Biochemist: The target is the UPF0235 protein NIS_1507 from Campylobacterota, with this sequence: MWYKIEDDQVHMFIKAQPNASKNKIAGILGDSLKIAIKAPAVEGAANKELVKFLSKTFKVAKSDIVFASGETSKRKHIVMPYNKKIDDFIKELTQ

The starting design is a 64-residue minibinder: SSERLARLAALYAKRGYYRRGRRVLRRLARRLTKEEFMAVTERVEDPRVRHVFLQVYNKHYVMQ

Predicted complex (target, then binder):
Amino acid sequence: MWYKIEDDQVHMFIKAQPNASKNKIAGILGDSLKIAIKAPAVEGAANKELVKFLSKTFKVAKSDIVFASGETSKRKHIVMPYNKKIDDFIKELTQ
Amino acid sequence: SSERLARLAALYAKRGYYRRGRRVLRRLARRLTKEEFMAVTERVEDPRVRHVFLQVYNKHYVMQ
């Protein structure tokens, strides 16, 4: 499952695709949400841009968006506060 | 000790002293490897306290 909700937090499992021309949620692929990221394929740069994009998209402060341990660089495990905008997004994407 | 610092930070975070908690955790991060810090973080049972640990982990080891 590409997400789970636990204790007012959402856990998202994201495959970031760097070197994109724009930031874009590209859809669900298996157990991950694919996100195109306008940043070079350098781990720090891609992570910064991903956090900025999620912050703007879901109206969550950047400091509240955290990477959890145990994930490979390919499939990122992100935790952030659950809110209405995230709820609406999940419902629209999964029906 | 590292264990003592972790307990102190968790206590601050549980009581809502997030700035103090993060300050202690930054001291801890300078002493531990990335893997050691995450092991300490994983032992924190309270999700809100664990989130404070993760904020420091991310800033120190992940986001530069």

What does the site look like?

Structural biologist: The target offers nonpolar strand residues, including Val66, Phe67, Ala68, Val79 and Met80, alongside polar Gln9 and acidic Glu6, Asp64 and Glu71. All structures and binding changes here are computed, not measured. The starting binder has no reliably predicted position on the target.

Biochemist: The first trial changes a binder loop residue, Met63Gln. What happens?

Structural biologist: It underperforms the start in silico. A polar amide replaces a nonpolar side chain, but neither design docks convincingly, so contacts cannot say why.

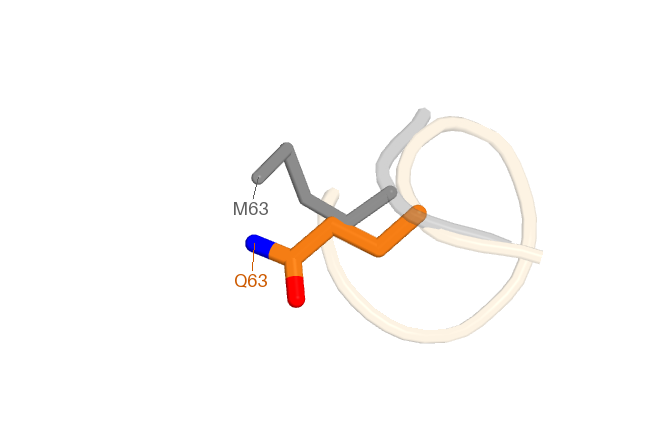
Met63Gln is shown with the old side chain gray and the new orange; target residues, blue in close-ups, are too distant to appear here. Each close-up shows one of several predicted models, with close polar atoms joined by dashes; some don't hold up in repeat predictions, and the text doesn't count them.

Biochemist: What about His51Glu with Leu54Met, in helix 4?

Structural biologist: Predicted affinity is lower. The helix gains a negative charge and a more flexible side chain, and the binder's placement stays uncertain.

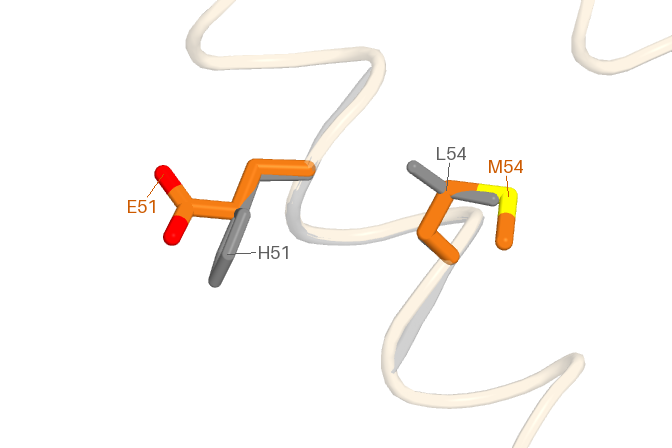
His51Glu and Leu54Met are shown with no target residue nearby.

Biochemist: And Arg48Met with Asn58Ala, in the same helix?

Structural biologist: The calculation disfavors the pair. A positive charge and an amide are removed, with no dependable interface to interpret.

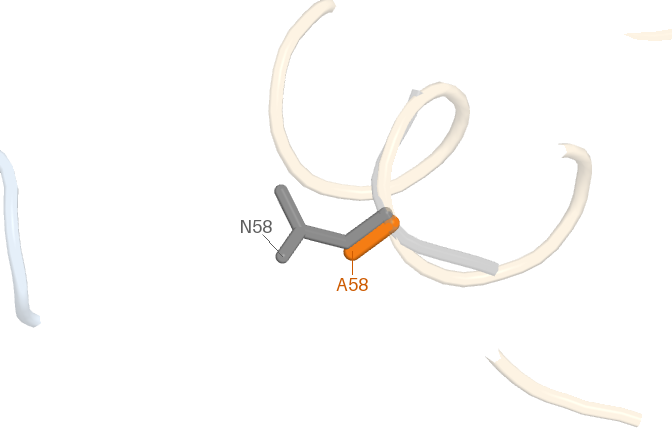
Asn58Ala is shown with no target residue in range.

Biochemist: How about His51Asn with the terminal change Gln64Ser?

Structural biologist: The predicted effect is negative. Both side chains shrink and stay polar, and the binding mode remains unresolved.

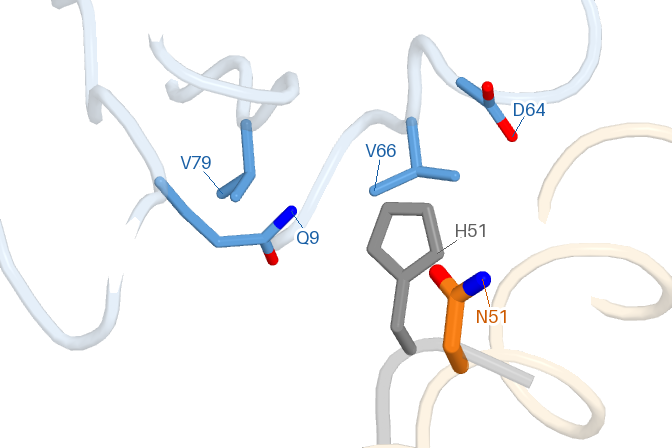
His51Asn is shown with target Gln9, Asp64, Val66 and Val79.

Biochemist: What does Gln55Glu do in helix 4?

Structural biologist: It is computed to be unfavorable. An added carboxylate might suit this partly acidic site poorly, but no trustworthy contacts support that inference.

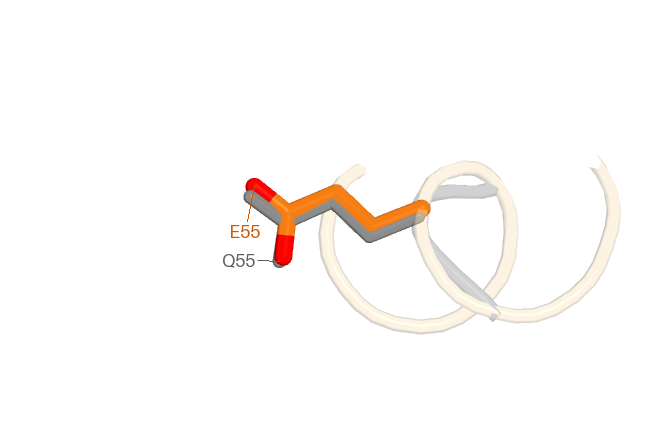
Gln55Glu is shown without target neighbors.

Biochemist: And Asn58Asp, a turn further along?

Structural biologist: It underperforms in silico. Again an amide becomes an acid of similar size, and the binder finds no clear position.

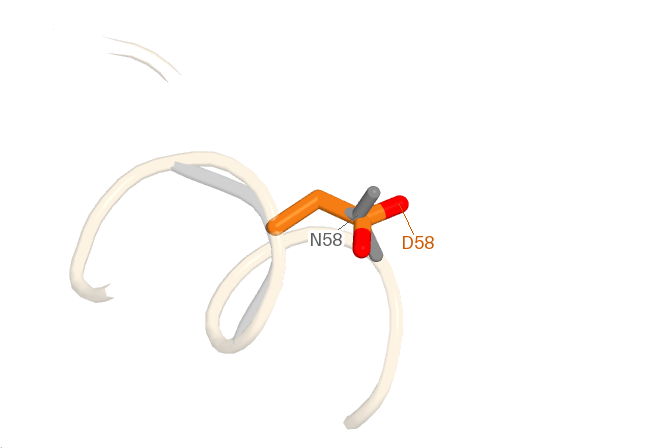
Asn58Asp is shown with no target residue nearby.

Biochemist: What about Leu54Val with Val62Thr?

Structural biologist: Predicted affinity is lower. Helix 4 gets a shorter side chain at 54 and a hydroxyl at 62, but the docking is too uncertain to explain the result.

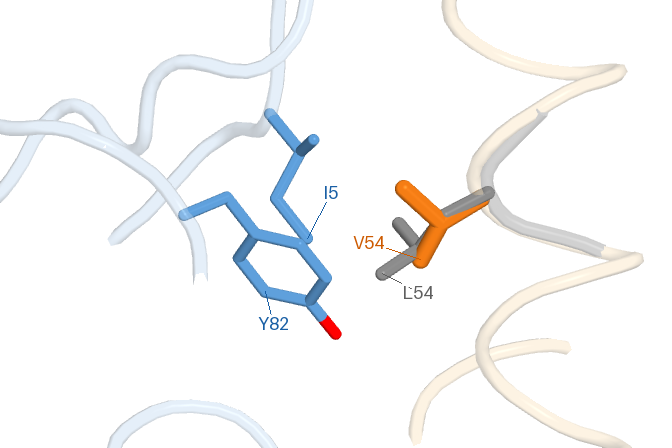
Leu54Val is shown with target Ile5 and Tyr82, with the old binder overlaid on the new pose.

Biochemist: How does Met38Leu, in helix 3, fare with Met63Asn?

Structural biologist: The pair is disfavored by the calculation. One methionine becomes branched and the other polar, still without a credible interface.

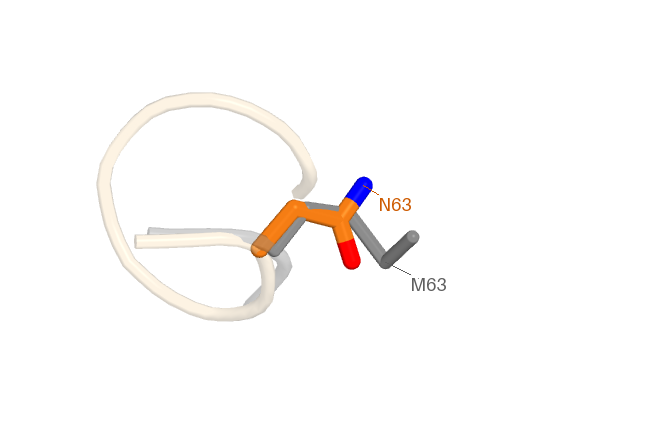
Met63Asn is shown with no target residue in range.

Biochemist: And Met38Asn with Asn58Phe?

Structural biologist: The predicted effect is negative. An amide on helix 3 and an aromatic ring on helix 4 leave the placement unsettled. The start remains the running best.

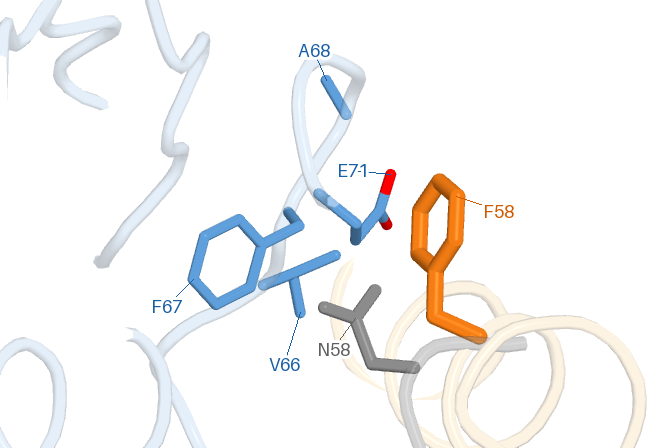
Asn58Phe is shown with target Val66, Phe67, Ala68 and Glu71.

Biochemist: What about Glu42Gln, in helix 3, with His51Phe?

Structural biologist: Predicted affinity is far higher, and both changes enter the running best. The binder now has a well-defined position, with its Phe51 nestled against target Gln9, Asp64, Val66, Val79 and Met80. Binder Gln42 makes no lasting contact.

The ring plausibly covers the nonpolar valines and methionine better than the more polar histidine, glutamate or asparagine could. However, neither change is tested alone, and losing the charge at 42 may also contribute.

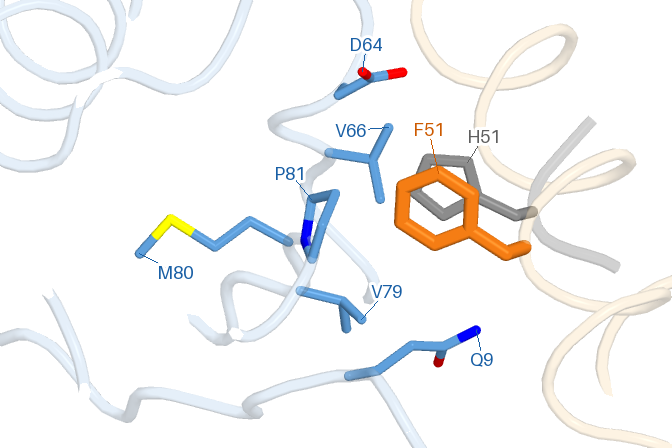
His51Phe is shown with target Gln9, Asp64, Val66, Val79, Met80 and Pro81.

Biochemist: On that background, what does Ala6Val do in helix 1?

Structural biologist: The predicted effect is about neutral, and the change is not kept. Neither side chain steadily touches the target, so the added bulk presumably has nothing there to cover.

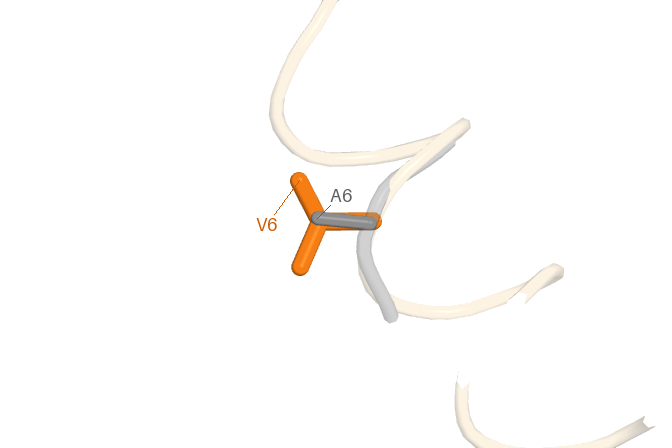
Ala6Val is shown without target neighbors.

Biochemist: And Arg50Phe, in helix 4?

Structural biologist: It is computed to be strongly unfavorable. Binder Arg50 forms a salt bridge with target Glu6, whereas phenylalanine finds no stable partner. Losing that charge pair is the likely cost. Adjacent binder positions can face very different chemistry, so a ring that suits 51 need not suit 50.

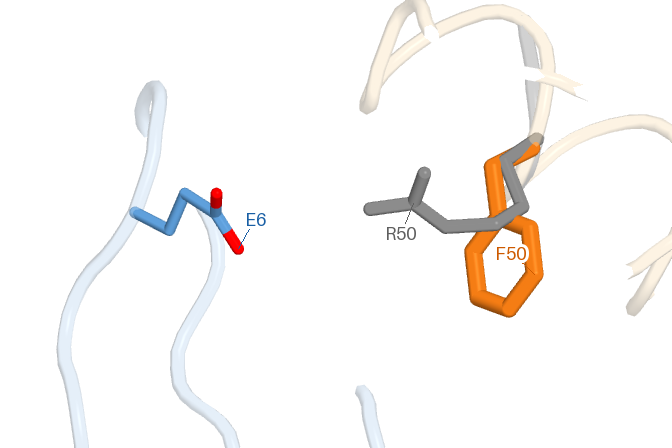
Arg50Phe is shown with target Glu6.

Biochemist: How about Met38Leu with Leu54Met?

Structural biologist: The pair greatly underperforms the running best in silico. Before and after, binder residue 38 grazes target Ala68, and residue 54 rests against target Val66 and Ala68. Binder Met63 even gains contact with target Asn47. These contacts don't explain the drop. Side-chain shape may matter, but neither change can be singled out.

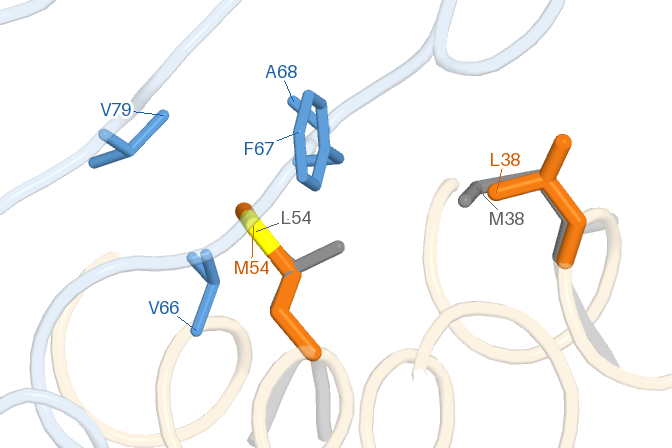
Leu54Met and Met38Leu are shown with target Val66, Phe67, Ala68 and Val79.

Biochemist: What happens with Asn58Ile and Val62Lys?

Structural biologist: Predicted affinity is far lower, and the binder loses its defined placement. In the running best, binder Asn58 lies against target Val66 and Phe67 and hydrogen-bonds to the latter's backbone, while binder Val62 touches target Glu71. Isoleucine's side chain cannot make that hydrogen bond, which may account for the loss. Lysine could in principle pair with the glutamate, but its own effect is unknown.

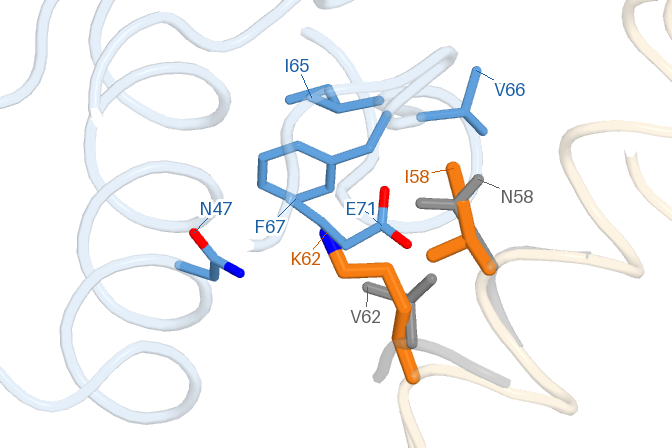
Asn58Ile and Val62Lys are overlaid on the earlier pose, with target Asn47, Ile65, Val66, Phe67 and Glu71.

Biochemist: And the loop change Leu32Gln with Val62Leu?

Structural biologist: The calculation favors the pair, which joins the running best. Binder Leu62 keeps the contact with target Glu71 and also reaches target Phe67, although binder Met63 loses its packing against target Lys48 and Val51. Binder residue 32 has no persistent contact in either form. Leucine's longer nonpolar reach toward the aromatic ring is a plausible reason, though the trial doesn't isolate it.

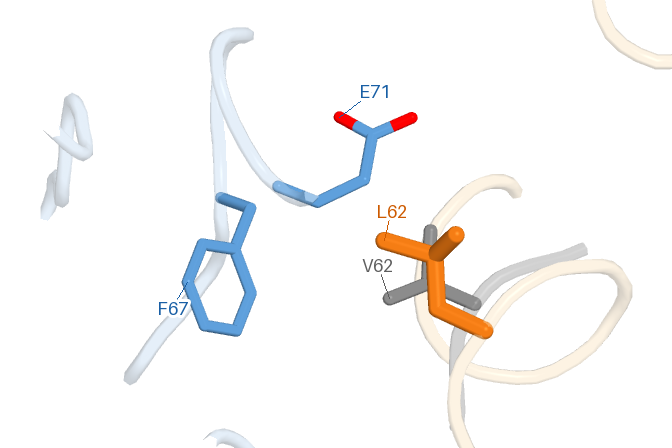
Val62Leu is shown with target Phe67 and Glu71.

Biochemist: What does Ala39Ser do in helix 3?

Structural biologist: Predicted affinity is essentially unchanged, so alanine stays. Neither residue consistently meets the target, which seems to offer the new hydroxyl no partner.

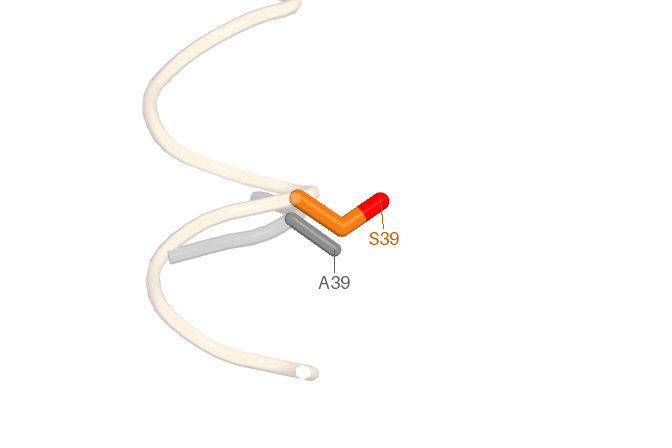
Ala39Ser is shown with no target residue nearby.

Biochemist: How about Phe51Arg?

Structural biologist: The predicted effect is strongly negative. The ring's packing against target Gln9, Asp64, Val66, Val79 and Met80 gives way to an uncertain binding mode. Despite the nearby aspartate, a charged group probably fits this largely nonpolar patch poorly. This single change supports binder Phe51 as an anchor.

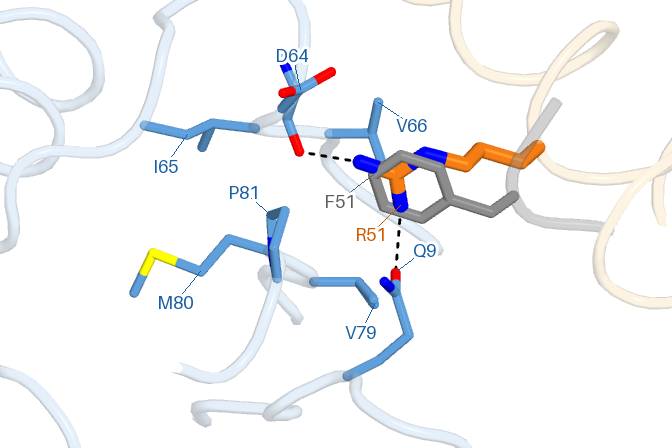
Phe51Arg is shown with target Gln9, Asp64, Ile65, Val66, Val79, Met80 and Pro81.

Biochemist: And Met63Gln, on the present running best?

Structural biologist: It outperforms that design in silico and is carried forward. Binder Met63 lies against target Phe67, whereas Gln63 only brushes target Lys48, and binder Gln64 now meets that phenylalanine. The polar replacement may let the tail settle differently. The same change is disfavored in the starting design, so its value seems to depend on the interface around it.

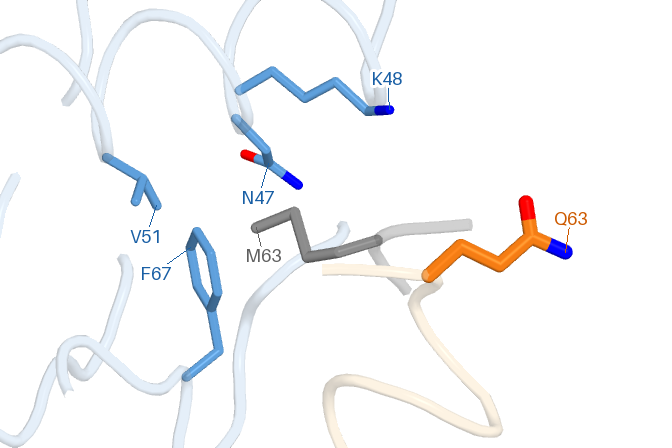
Met63Gln is shown with target Asn47, Lys48, Val51 and Phe67.

Biochemist: What about Phe51Arg with Lys59Glu, both in helix 4?

Structural biologist: The calculation strongly disfavors them. The ring's packing is lost again, and the binder cannot be placed reliably. Binder Lys59 has no steady target contact to lose. Phe51Arg alone is very unfavorable in the earlier background, so it probably suffices to explain this result.

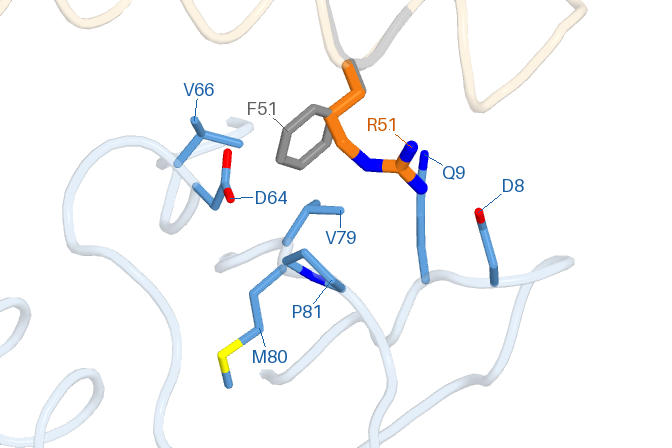
Phe51Arg is overlaid on the earlier pose, with target Asp8, Gln9, Asp64, Val66, Val79, Met80 and Pro81.

Biochemist: Which design is best overall?

Structural biologist: The one carrying Leu32Gln, Glu42Gln, His51Phe, Val62Leu and Met63Gln, with a confidently modelled interface and far higher predicted affinity than the start: SSERLARLAALYAKRGYYRRGRRVLRRLARRQTKEEFMAVTQRVEDPRVRFVFLQVYNKHYLQQ

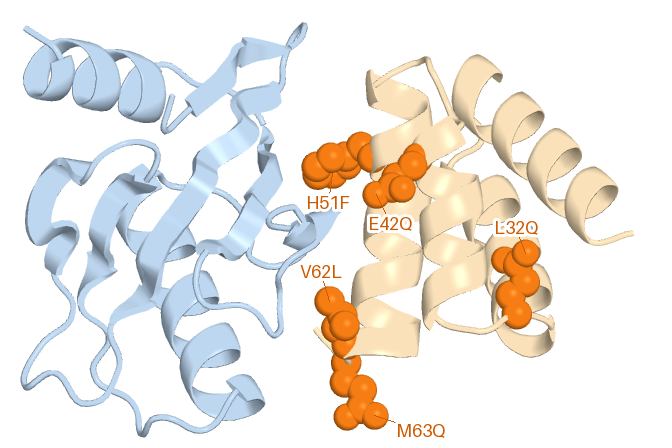
The final complex is shown with the target pale blue, the binder pale orange and side chains that differ from the start as orange spheres.

Biochemist: So what does this target want from a binder?

Structural biologist: The predictions favor helix 4 lying against the target's strands, with nonpolar side chains at three binder positions. Phe51 covers the patch around target Val66, Val79 and Met80, Leu54 meets target Val66 and Ala68, and Leu62 reaches target Phe67.

Polar partners surround that packing. Binder Arg50 and Lys34 form salt bridges with target Glu6 and Glu71, respectively. The amide of binder Asn58 hydrogen-bonds to the target's Phe67 backbone, and binder Gln55 to target Asp64 and the Ser63 backbone. The backbone of binder Pro47 bonds to target Gln9, though binder positions 34 and 47 are untested. With this interface in place, glutamine is favored over methionine at binder position 63.

The predictions argue against polar or charged residues at 51, losing the positive charge at 50, and turning the amides at 55 or 58 into acids. Replacing binder Leu54 also looks risky, although that evidence comes only from paired changes.